Client: The target is a bacterial thioredoxin-dependent peroxiredoxin.

Target sequence: MNKLKIGDLAPYFSLLNQHNEQISLQDFQGKKVLVYFYPKALTPGCTTQACQLRDNKTKFDNLNIIILGISPDSPSKLTNFMQKKNLNFILLSDEDHNVAEQFGVWGEKKFMGKTYNGIHRISFLIDETGKIEYIFEKFKTKDHHQVVLDYLNQ

Starting binder: GVHITYADFERNYPRMDASDLRRSAEMYRFYTRRYSPRELRGKLREAQRLAREAAREADDDDVYLQSPYLVRALIAYFRERGLQ

Predicted structure:
Amino acid sequence: MNKLKIGDLAPYFSLLNQHNEQISLQDFQGKKVLVYFYPKALTPGCTTQACQLRDNKTKFDNLNIIILGISPDSPSKLTNFMQKKNLNFILLSDEDHNVAEQFGVWGEKKFMGKTYNGIHRISFLIDETGKIEYIFEKFKTKDHHQVVLDYLNQ
Amino acid sequence: GVHITYADFERNYPRMDASDLRRSAEMYRFYTRRYSPRELRGKLREAQRLAREAAREADDDDVYLQSPYLVRALIAYFRERGLQ
Repeated sequence: MNKLKIGDLAPYFSLLNQHNEQISLQDFQGKKVLVYFYPKALTPGCTTQACQLRDNKTKFDNLNIIILGISPDSPSKLTNFMQKKNLNFILLSDEDHNVAEQFGVWGEKKFMGKTYNGIHRISFLIDETGKIEYIFEKFKTKDHHQVVLDYLNQ
Repeated sequence: GVHITYADFERNYPRMDASDLRRSAEMYRFYTRRYSPRELRGKLREAQRLAREAAREADDDDVYLQSPYLVRALIAYFRERGLQ
């Protein structure tokens, strides 16, 4: 299990967004980037988390923070997610979970005694130079936005 | 809070893609090879309960995402064998 730590250079990625446009981390050099991983569009927890970020987008904009949401959903599923929930930030498609693996958030989970692999709901704040500034591992989906904002405003 | 039963979940999640169906098939093989029908009935009821609880909490995506795969698998198991 590859764990990133504060100070590490964030893994490179280039993924399709909800508009089938190629987006890379380098596109946002000079700005801080919040990269958050979620397991599946339009599920209750993932929707709550996304909607809270949407509702607080102005606060992130005022802090010059780019938000990138990454999931294994196809670009067309992300388009649907954006349209149904009026999302106002970038969603990226990691269908083969390769980027999730590079960030160390694809791993073993358990359900009723059976193991499987899936997305651990972890977020990364990447600084203006592309290095990991902070890692958010403990939060409720309804409070994720505020946990990030609290860090940013200290 | 939103109450979601298995039936409500199927309406709001009406279509399993190929990946979802593969996971349900994996659940079928794993549980039916390891447990008696009596034990599987208990596991079906537990999975249904967990799905309802996860829908209320919104934070336990693992239970919310995985419980429908097991519920679907075990309902199929009992229907194929004429068990209740």

Consultant: All structures and effects on binding here are a model's predictions, presumably reasonable but not measured.

Client: What does Leu65Gln do, in the binder's fourth helix?

Consultant: Predicted binding is unchanged, so the starting design remains the incumbent. Leucine lies against target Pro39 and Lys40, while the more polar glutamine keeps only Lys40. The Pro39 contact seems dispensable.

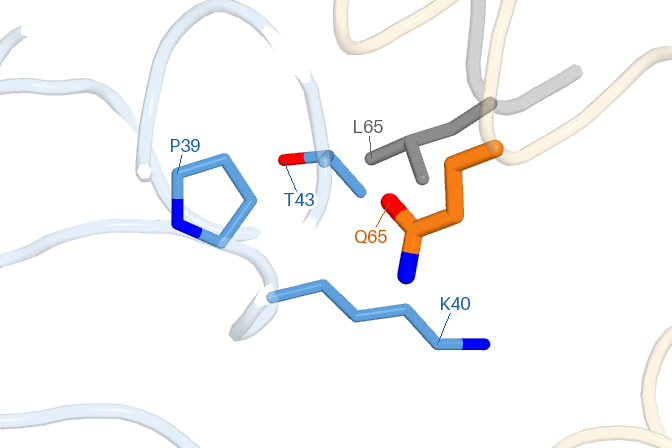
Leu65Gln, with the old side chain gray, the new one orange, and target Pro39, Lys40 and Thr43 blue. Dashes in these pictures mark polar contacts in a single prediction; the text goes by what most predictions agree on, which may be fewer bonds.

Client: And Tyr64Phe, next door?

Consultant: It is predicted to be tolerated, without gain, and is not kept. Either ring rests on target Thr43 and Pro44, suggesting that the hydroxyl adds little.

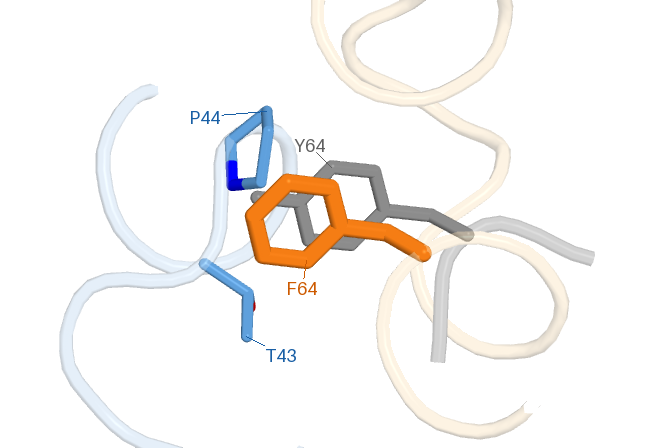
Tyr64Phe beside target Thr43 and Pro44.

Client: What about Asp20Pro in helix 2?

Consultant: That variant is predicted to bind far worse. The salt bridge to target Lys40 disappears, as does one between binder Asp17 and target Lys77. Besides removing the charge, proline may distort the helix.

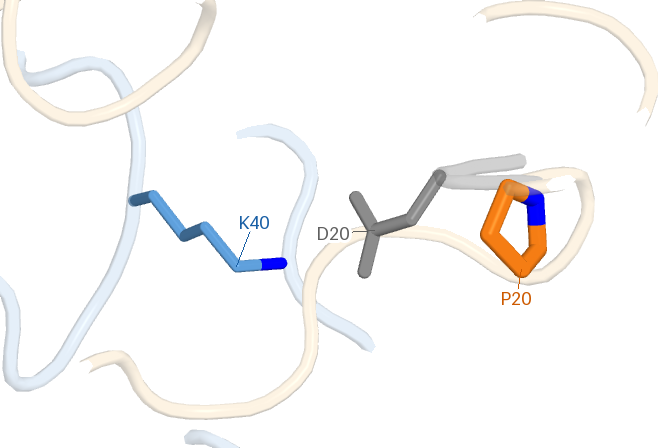
Asp20Pro beside target Lys40.

Client: Suppose Ser19Asp in helix 2, Asp59Glu in a loop and Tyr69Arg in helix 4 come together?

Consultant: Binding becomes far less likely, by the model, which finds no reliable placement. In the incumbent, Asp59 touches target Lys140 and hydrogen-bonds to Thr141, while the other two make little or no contact. Glutamate may be too long there, but no mutation is isolated.

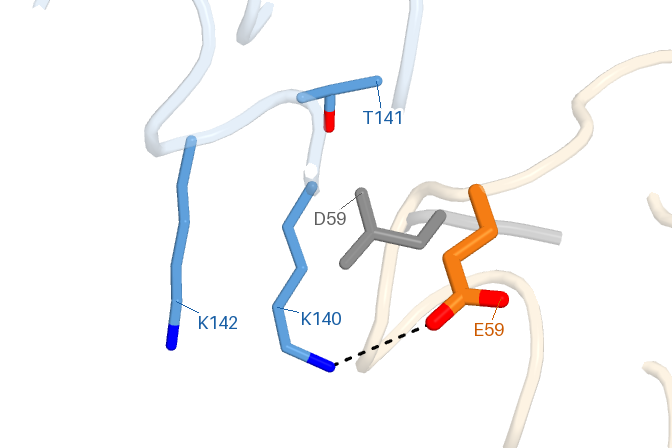
Asp59Glu with target Lys140, Thr141 and Lys142.

Client: How do Phe30Arg, Lys43Ile and Asp61Tyr fare, in helices 2, 3 and 4?

Consultant: Predicted binding is greatly reduced, and the complex is uncertain. Originally Phe30 meets target Lys114, Lys43 meets target Met112, and Asp61 forms a salt bridge with target Arg121. Losing that bridge or placing a positive charge near Lys114 could each hurt.

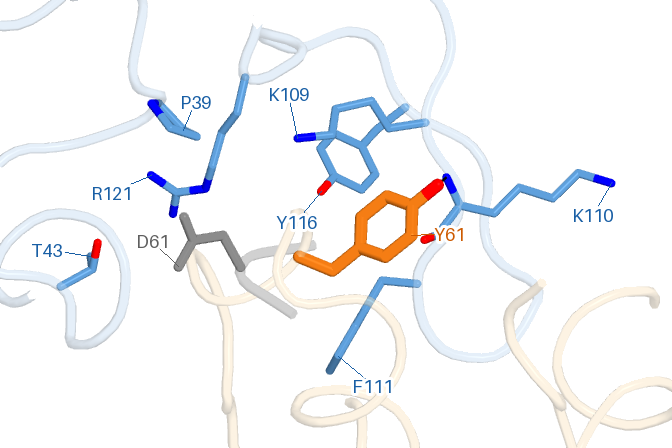
Asp61Tyr with target residues including Thr43, Phe111 and Arg121.

Client: And replacing three aspartates, with Asp20Leu, Asp61Val and Asp62His?

Consultant: This step is predicted to be severely damaging, leaving no dependable docking arrangement. The acids pair with target Lys40, Arg121 and Lys109, respectively. No replacement is negatively charged, which probably explains the loss.

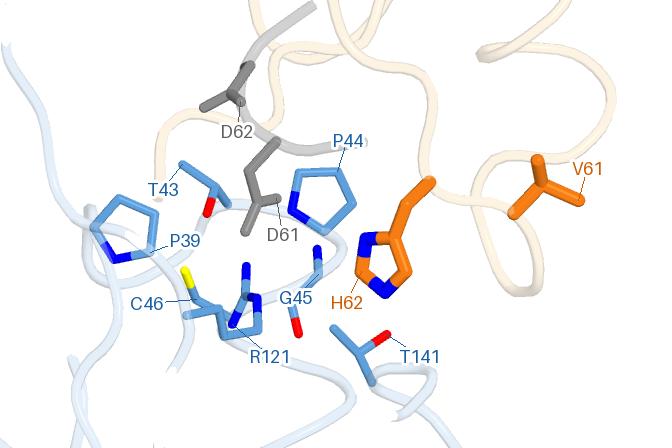
Asp61Val and Asp62His laid onto the earlier pose, with target residues including Thr43, Gly45 and Arg121.

Client: What if Asp61Tyr comes with Met27Val in helix 2 and Glu46Phe in helix 3?

Consultant: The design is predicted to bind much worse, and its new contacts cannot be trusted. The original Met27 and Glu46 lean on target Phe111 and Met112, respectively. Exchanging the small acid beside target Arg121 for a bulky ring is again a suspect, though the other mutations may contribute.

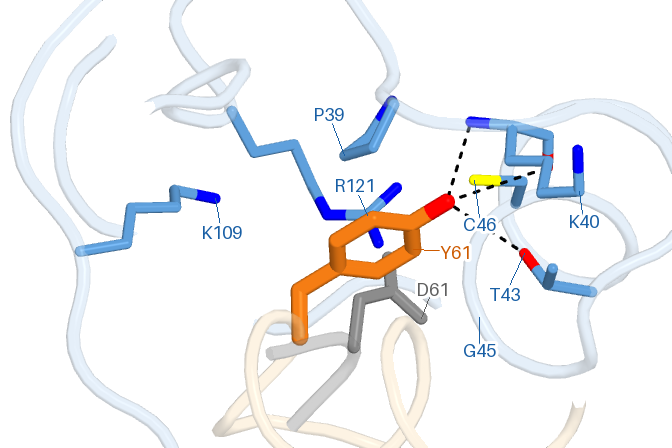
Asp61Tyr with target residues including Gly45, Cys46 and Arg121.

Client: What does Ala47Val do alone, in helix 3?

Consultant: It sharply reduces predicted binding, with no convincing placement left. Alanine only grazes target Met112, so lost contact explains little. A branched side chain may crowd this spot or strain the helix.

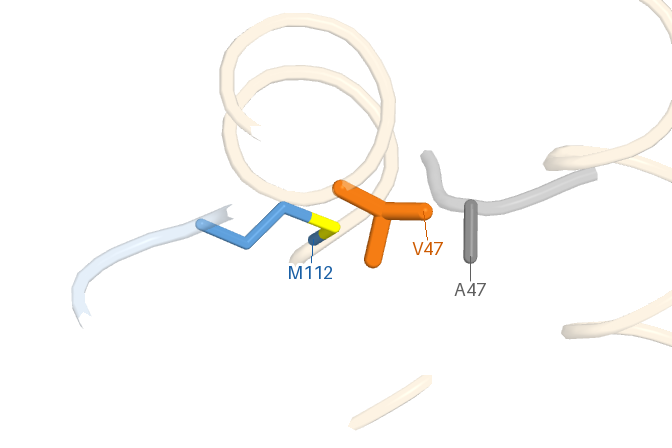
Ala47Val laid onto the earlier pose, beside target Met112.

Client: And Ala47Ser?

Consultant: Serine is predicted to bind worse than alanine. It makes no lasting target contact, and the binder shifts. Binder Tyr35 reaches target Met112, but binder Tyr31 loses its hydrogen bond there, and binder Met27 leaves target Phe111. Even a small polar addition seems to disturb the fit.

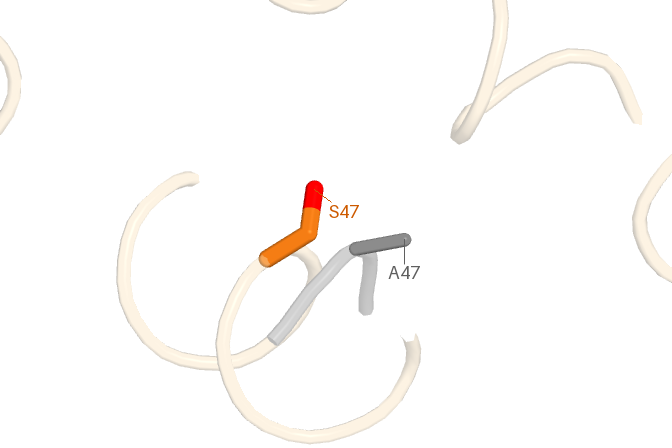
Ala47Ser, with the old binder laid onto the new pose and no target residue close enough to draw.

Client: Back in helix 4, what about Tyr64Trp?

Consultant: Predicted binding stays about level, and the incumbent stands. Tryptophan covers target Thr43 and Pro44, as tyrosine and phenylalanine do, so any of these aromatic faces appears to serve.

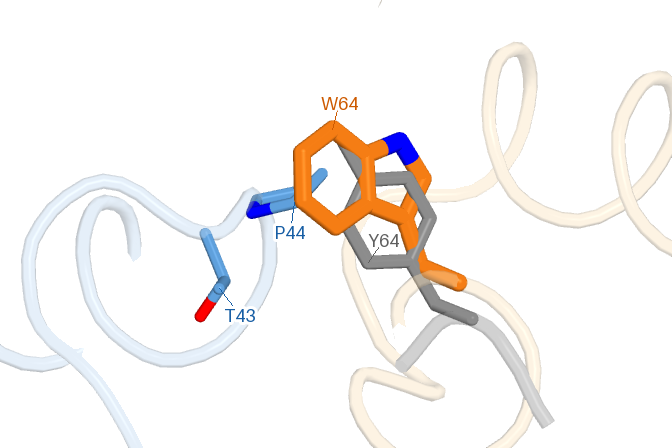
Tyr64Trp beside target Thr43 and Pro44.

Client: What happens with Ala51Phe in helix 3?

Consultant: It is predicted to bind far better and becomes the incumbent. Neither residue steadily touches the target. Elsewhere, binder Ala58 gains contact with target Pro44 and binder Asp61 with target Thr43, while contacts with target Pro39 and Lys40 thin out. The ring may brace the binder internally, but the contacts alone do not explain so large a gain.

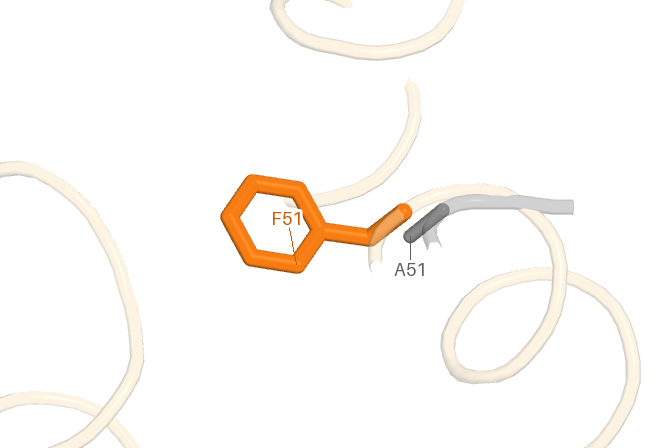
Ala51Phe, with no target residue close enough to draw.

Client: On that background, how about Lys43Thr and Glu46Ile in helix 3, with Gln66Tyr in helix 4?

Consultant: The combination is much less likely to bind, by the model, and has no trustworthy pose. Lys43 and Glu46 originally lie against target Met112, and Gln66 against target Phe111 and Tyr116. Shorter, branched residues and a bulky ring may fit this patch poorly, though their effects cannot be separated.

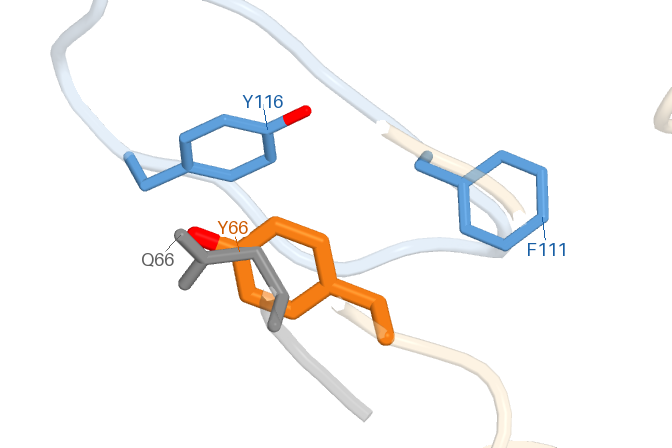
Gln66Tyr with target Phe111 and Tyr116.

Client: And Ala47Gly?

Consultant: Glycine is predicted to be tolerated, but is not carried forward. The glancing contact with target Met112 goes, while binder Leu50 picks up target Phe111. Together with valine and serine, this suggests that position 47 mainly needs to stay very small.

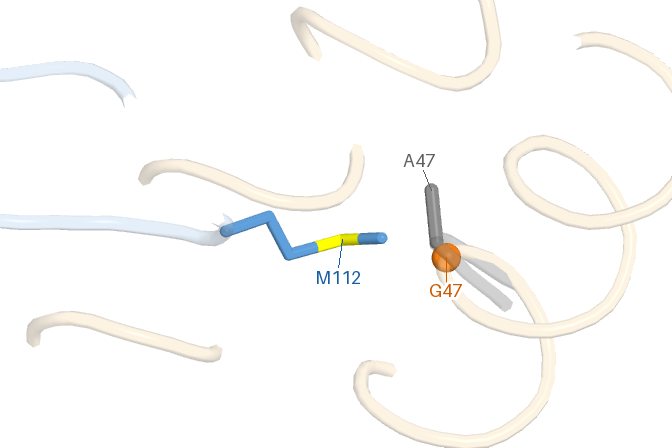
Ala47Gly beside target Met112.

Client: What does Tyr31Ile do in helix 2?

Consultant: Predicted binding falls steeply. Tyrosine hydrogen-bonds to the backbone of target Phe111 and Met112 and nestles against Met112 and Lys114. Isoleucine holds none of these contacts, presumably because it lacks both the reach and the hydroxyl.

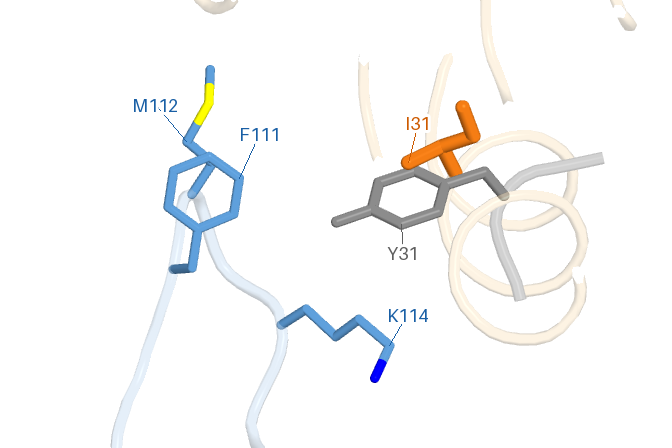
Tyr31Ile with target Phe111, Met112 and Lys114.

Client: How about Asp59Thr in the loop, with Val63Phe and Leu70Val in helix 4?

Consultant: Together they are predicted to be damaging. Phe63 meets target Phe111 more fully than valine does, but the shorter Val70 keeps only Phe111, losing target Met112. Thr59 gives up the hydrogen bonds to target Thr141. Those losses may outweigh the added packing.

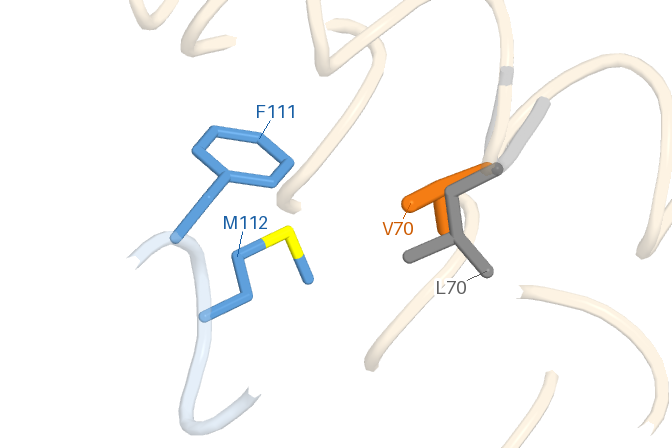
Leu70Val with target Phe111 and Met112.

Client: And Lys43Leu, with Ala58Gly in the loop and Ser67Ala in helix 4?

Consultant: Predicted binding is essentially unchanged, so the incumbent stays. Leu43 still touches target Met112 and Ala67 still touches target Phe111, suggesting that neither the charge nor the hydroxyl is essential. Position 58 trades target Pro44 and Thr141 for a backbone hydrogen bond with Gly45.

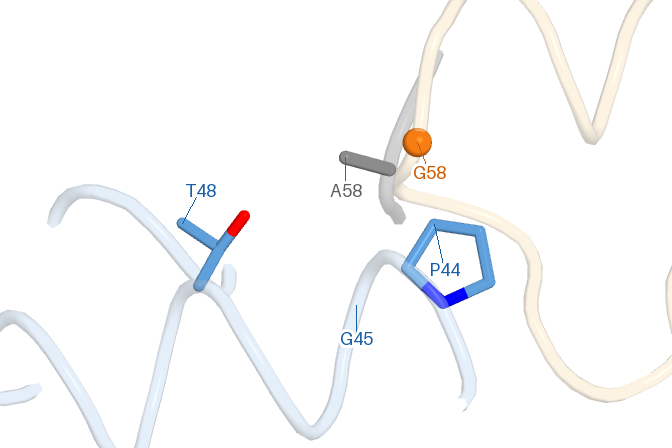
Ala58Gly with target Pro44, Gly45 and Thr48.

Client: What about Ser19Asp, now with Asp60Asn in the loop and Ala76Leu in helix 4?

Consultant: Predicted binding is improved, and all three join Phe51 in the incumbent. None of these positions steadily contacts the target before or after. Binder Leu50 gains packing with target Phe111 and binder Asp59 with target Thr141, while binder Ala58 moves from target Pro44 to Thr48. The benefit looks indirect and cannot be assigned to one mutation.

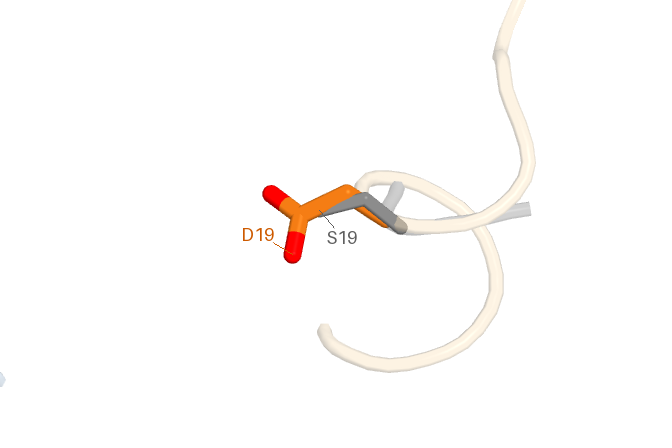
Ser19Asp, with no target residue close enough to draw.

Client: How do Asp20Glu and Glu26Gln in helix 2 fare with Asp61Lys?

Consultant: This variant is predicted to bind far worse. Glu20 preserves the bridge to target Lys40, and position 26 still just brushes target Lys114. Lys61, however, loses aspartate's hydrogen bonds to target Thr43 and the backbone of Gly45 and Cys46, and puts a positive charge beside Arg121. That reversal is the likeliest cause, although it is not isolated.

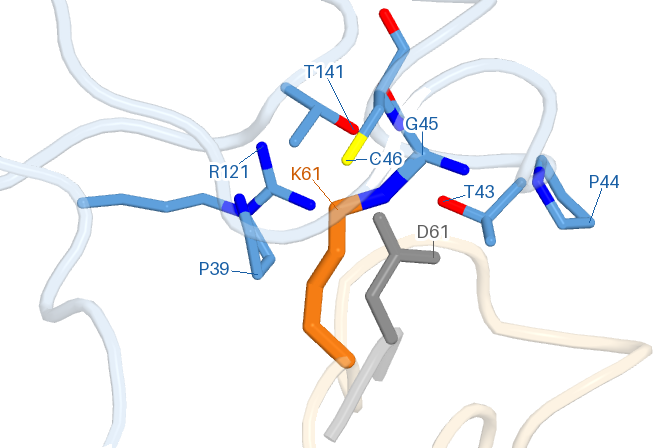
Asp61Lys with target residues including Thr43, Gly45, Cys46 and Arg121.

Client: And Phe30Tyr, Leu50Ile and Leu65Met, across helices 2, 3 and 4?

Consultant: Predicted binding is reduced, so they are not kept. Tyr30 retains target Lys114, Ile50 retains target Phe111 and Met112, and Met65 adds target Pro39 to Lys40 and Thr43. These contacts do not account for the decline.

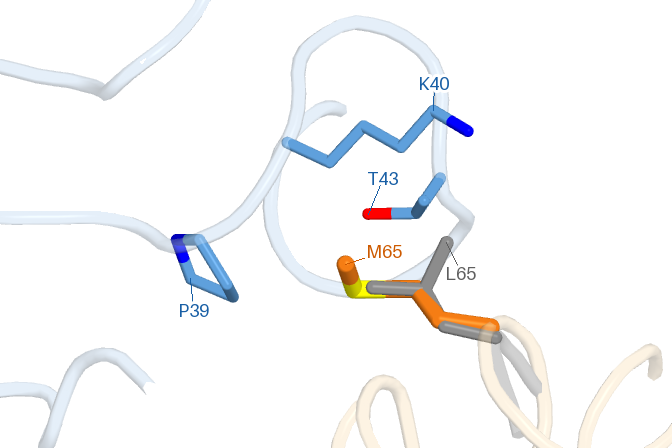
Leu65Met with target Pro39, Lys40 and Thr43.

Client: Which design comes out best overall?

Consultant: The one carrying Ser19Asp, Ala51Phe, Asp60Asn and Ala76Leu. It is predicted to bind far better than the start, with a confidently modelled interface.

Final binder: GVHITYADFERNYPRMDADDLRRSAEMYRFYTRRYSPRELRGKLREAQRLFREAAREADNDDVYLQSPYLVRALILYFRERGLQ

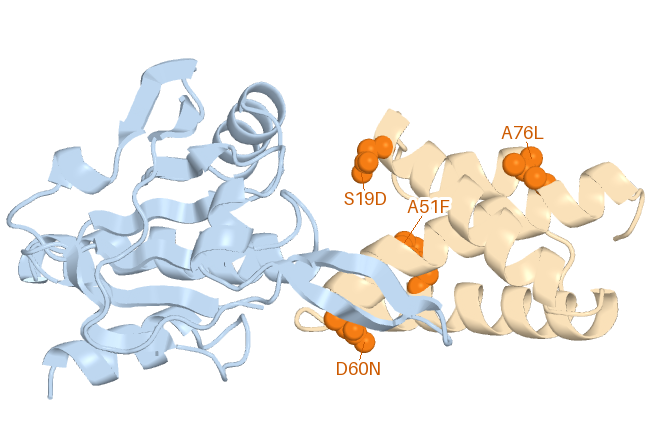
The final complex, with the target pale blue, the binder pale orange and side chains that differ from the start as orange spheres.

Client: So what does this target want from a binder?

Consultant: The predictions favor acids facing its positive charges: binder Asp17, Asp20, Asp61 and Asp62 opposite target Lys77, Lys40, Arg121 and Lys109, respectively. Binder Asp61 also hydrogen-bonds around target Gly45, and binder Asp59 to target Thr141, though the evidence for both comes from combined mutations.

Around target Phe111 and Met112, they favor binder Tyr31 for backbone hydrogen bonds, with nonpolar packing from Met27, Leu50 and Leu70. Binder position 64 accepts any of the three aromatics tried, and position 47 suits alanine or glycine. Away from direct contact, they favor Phe51 and, as a group, Asp19, Asn60 and Leu76.

They argue against proline at binder position 20, isoleucine at 31, valine or serine at 47, and combinations that replace Asp59 or Asp61.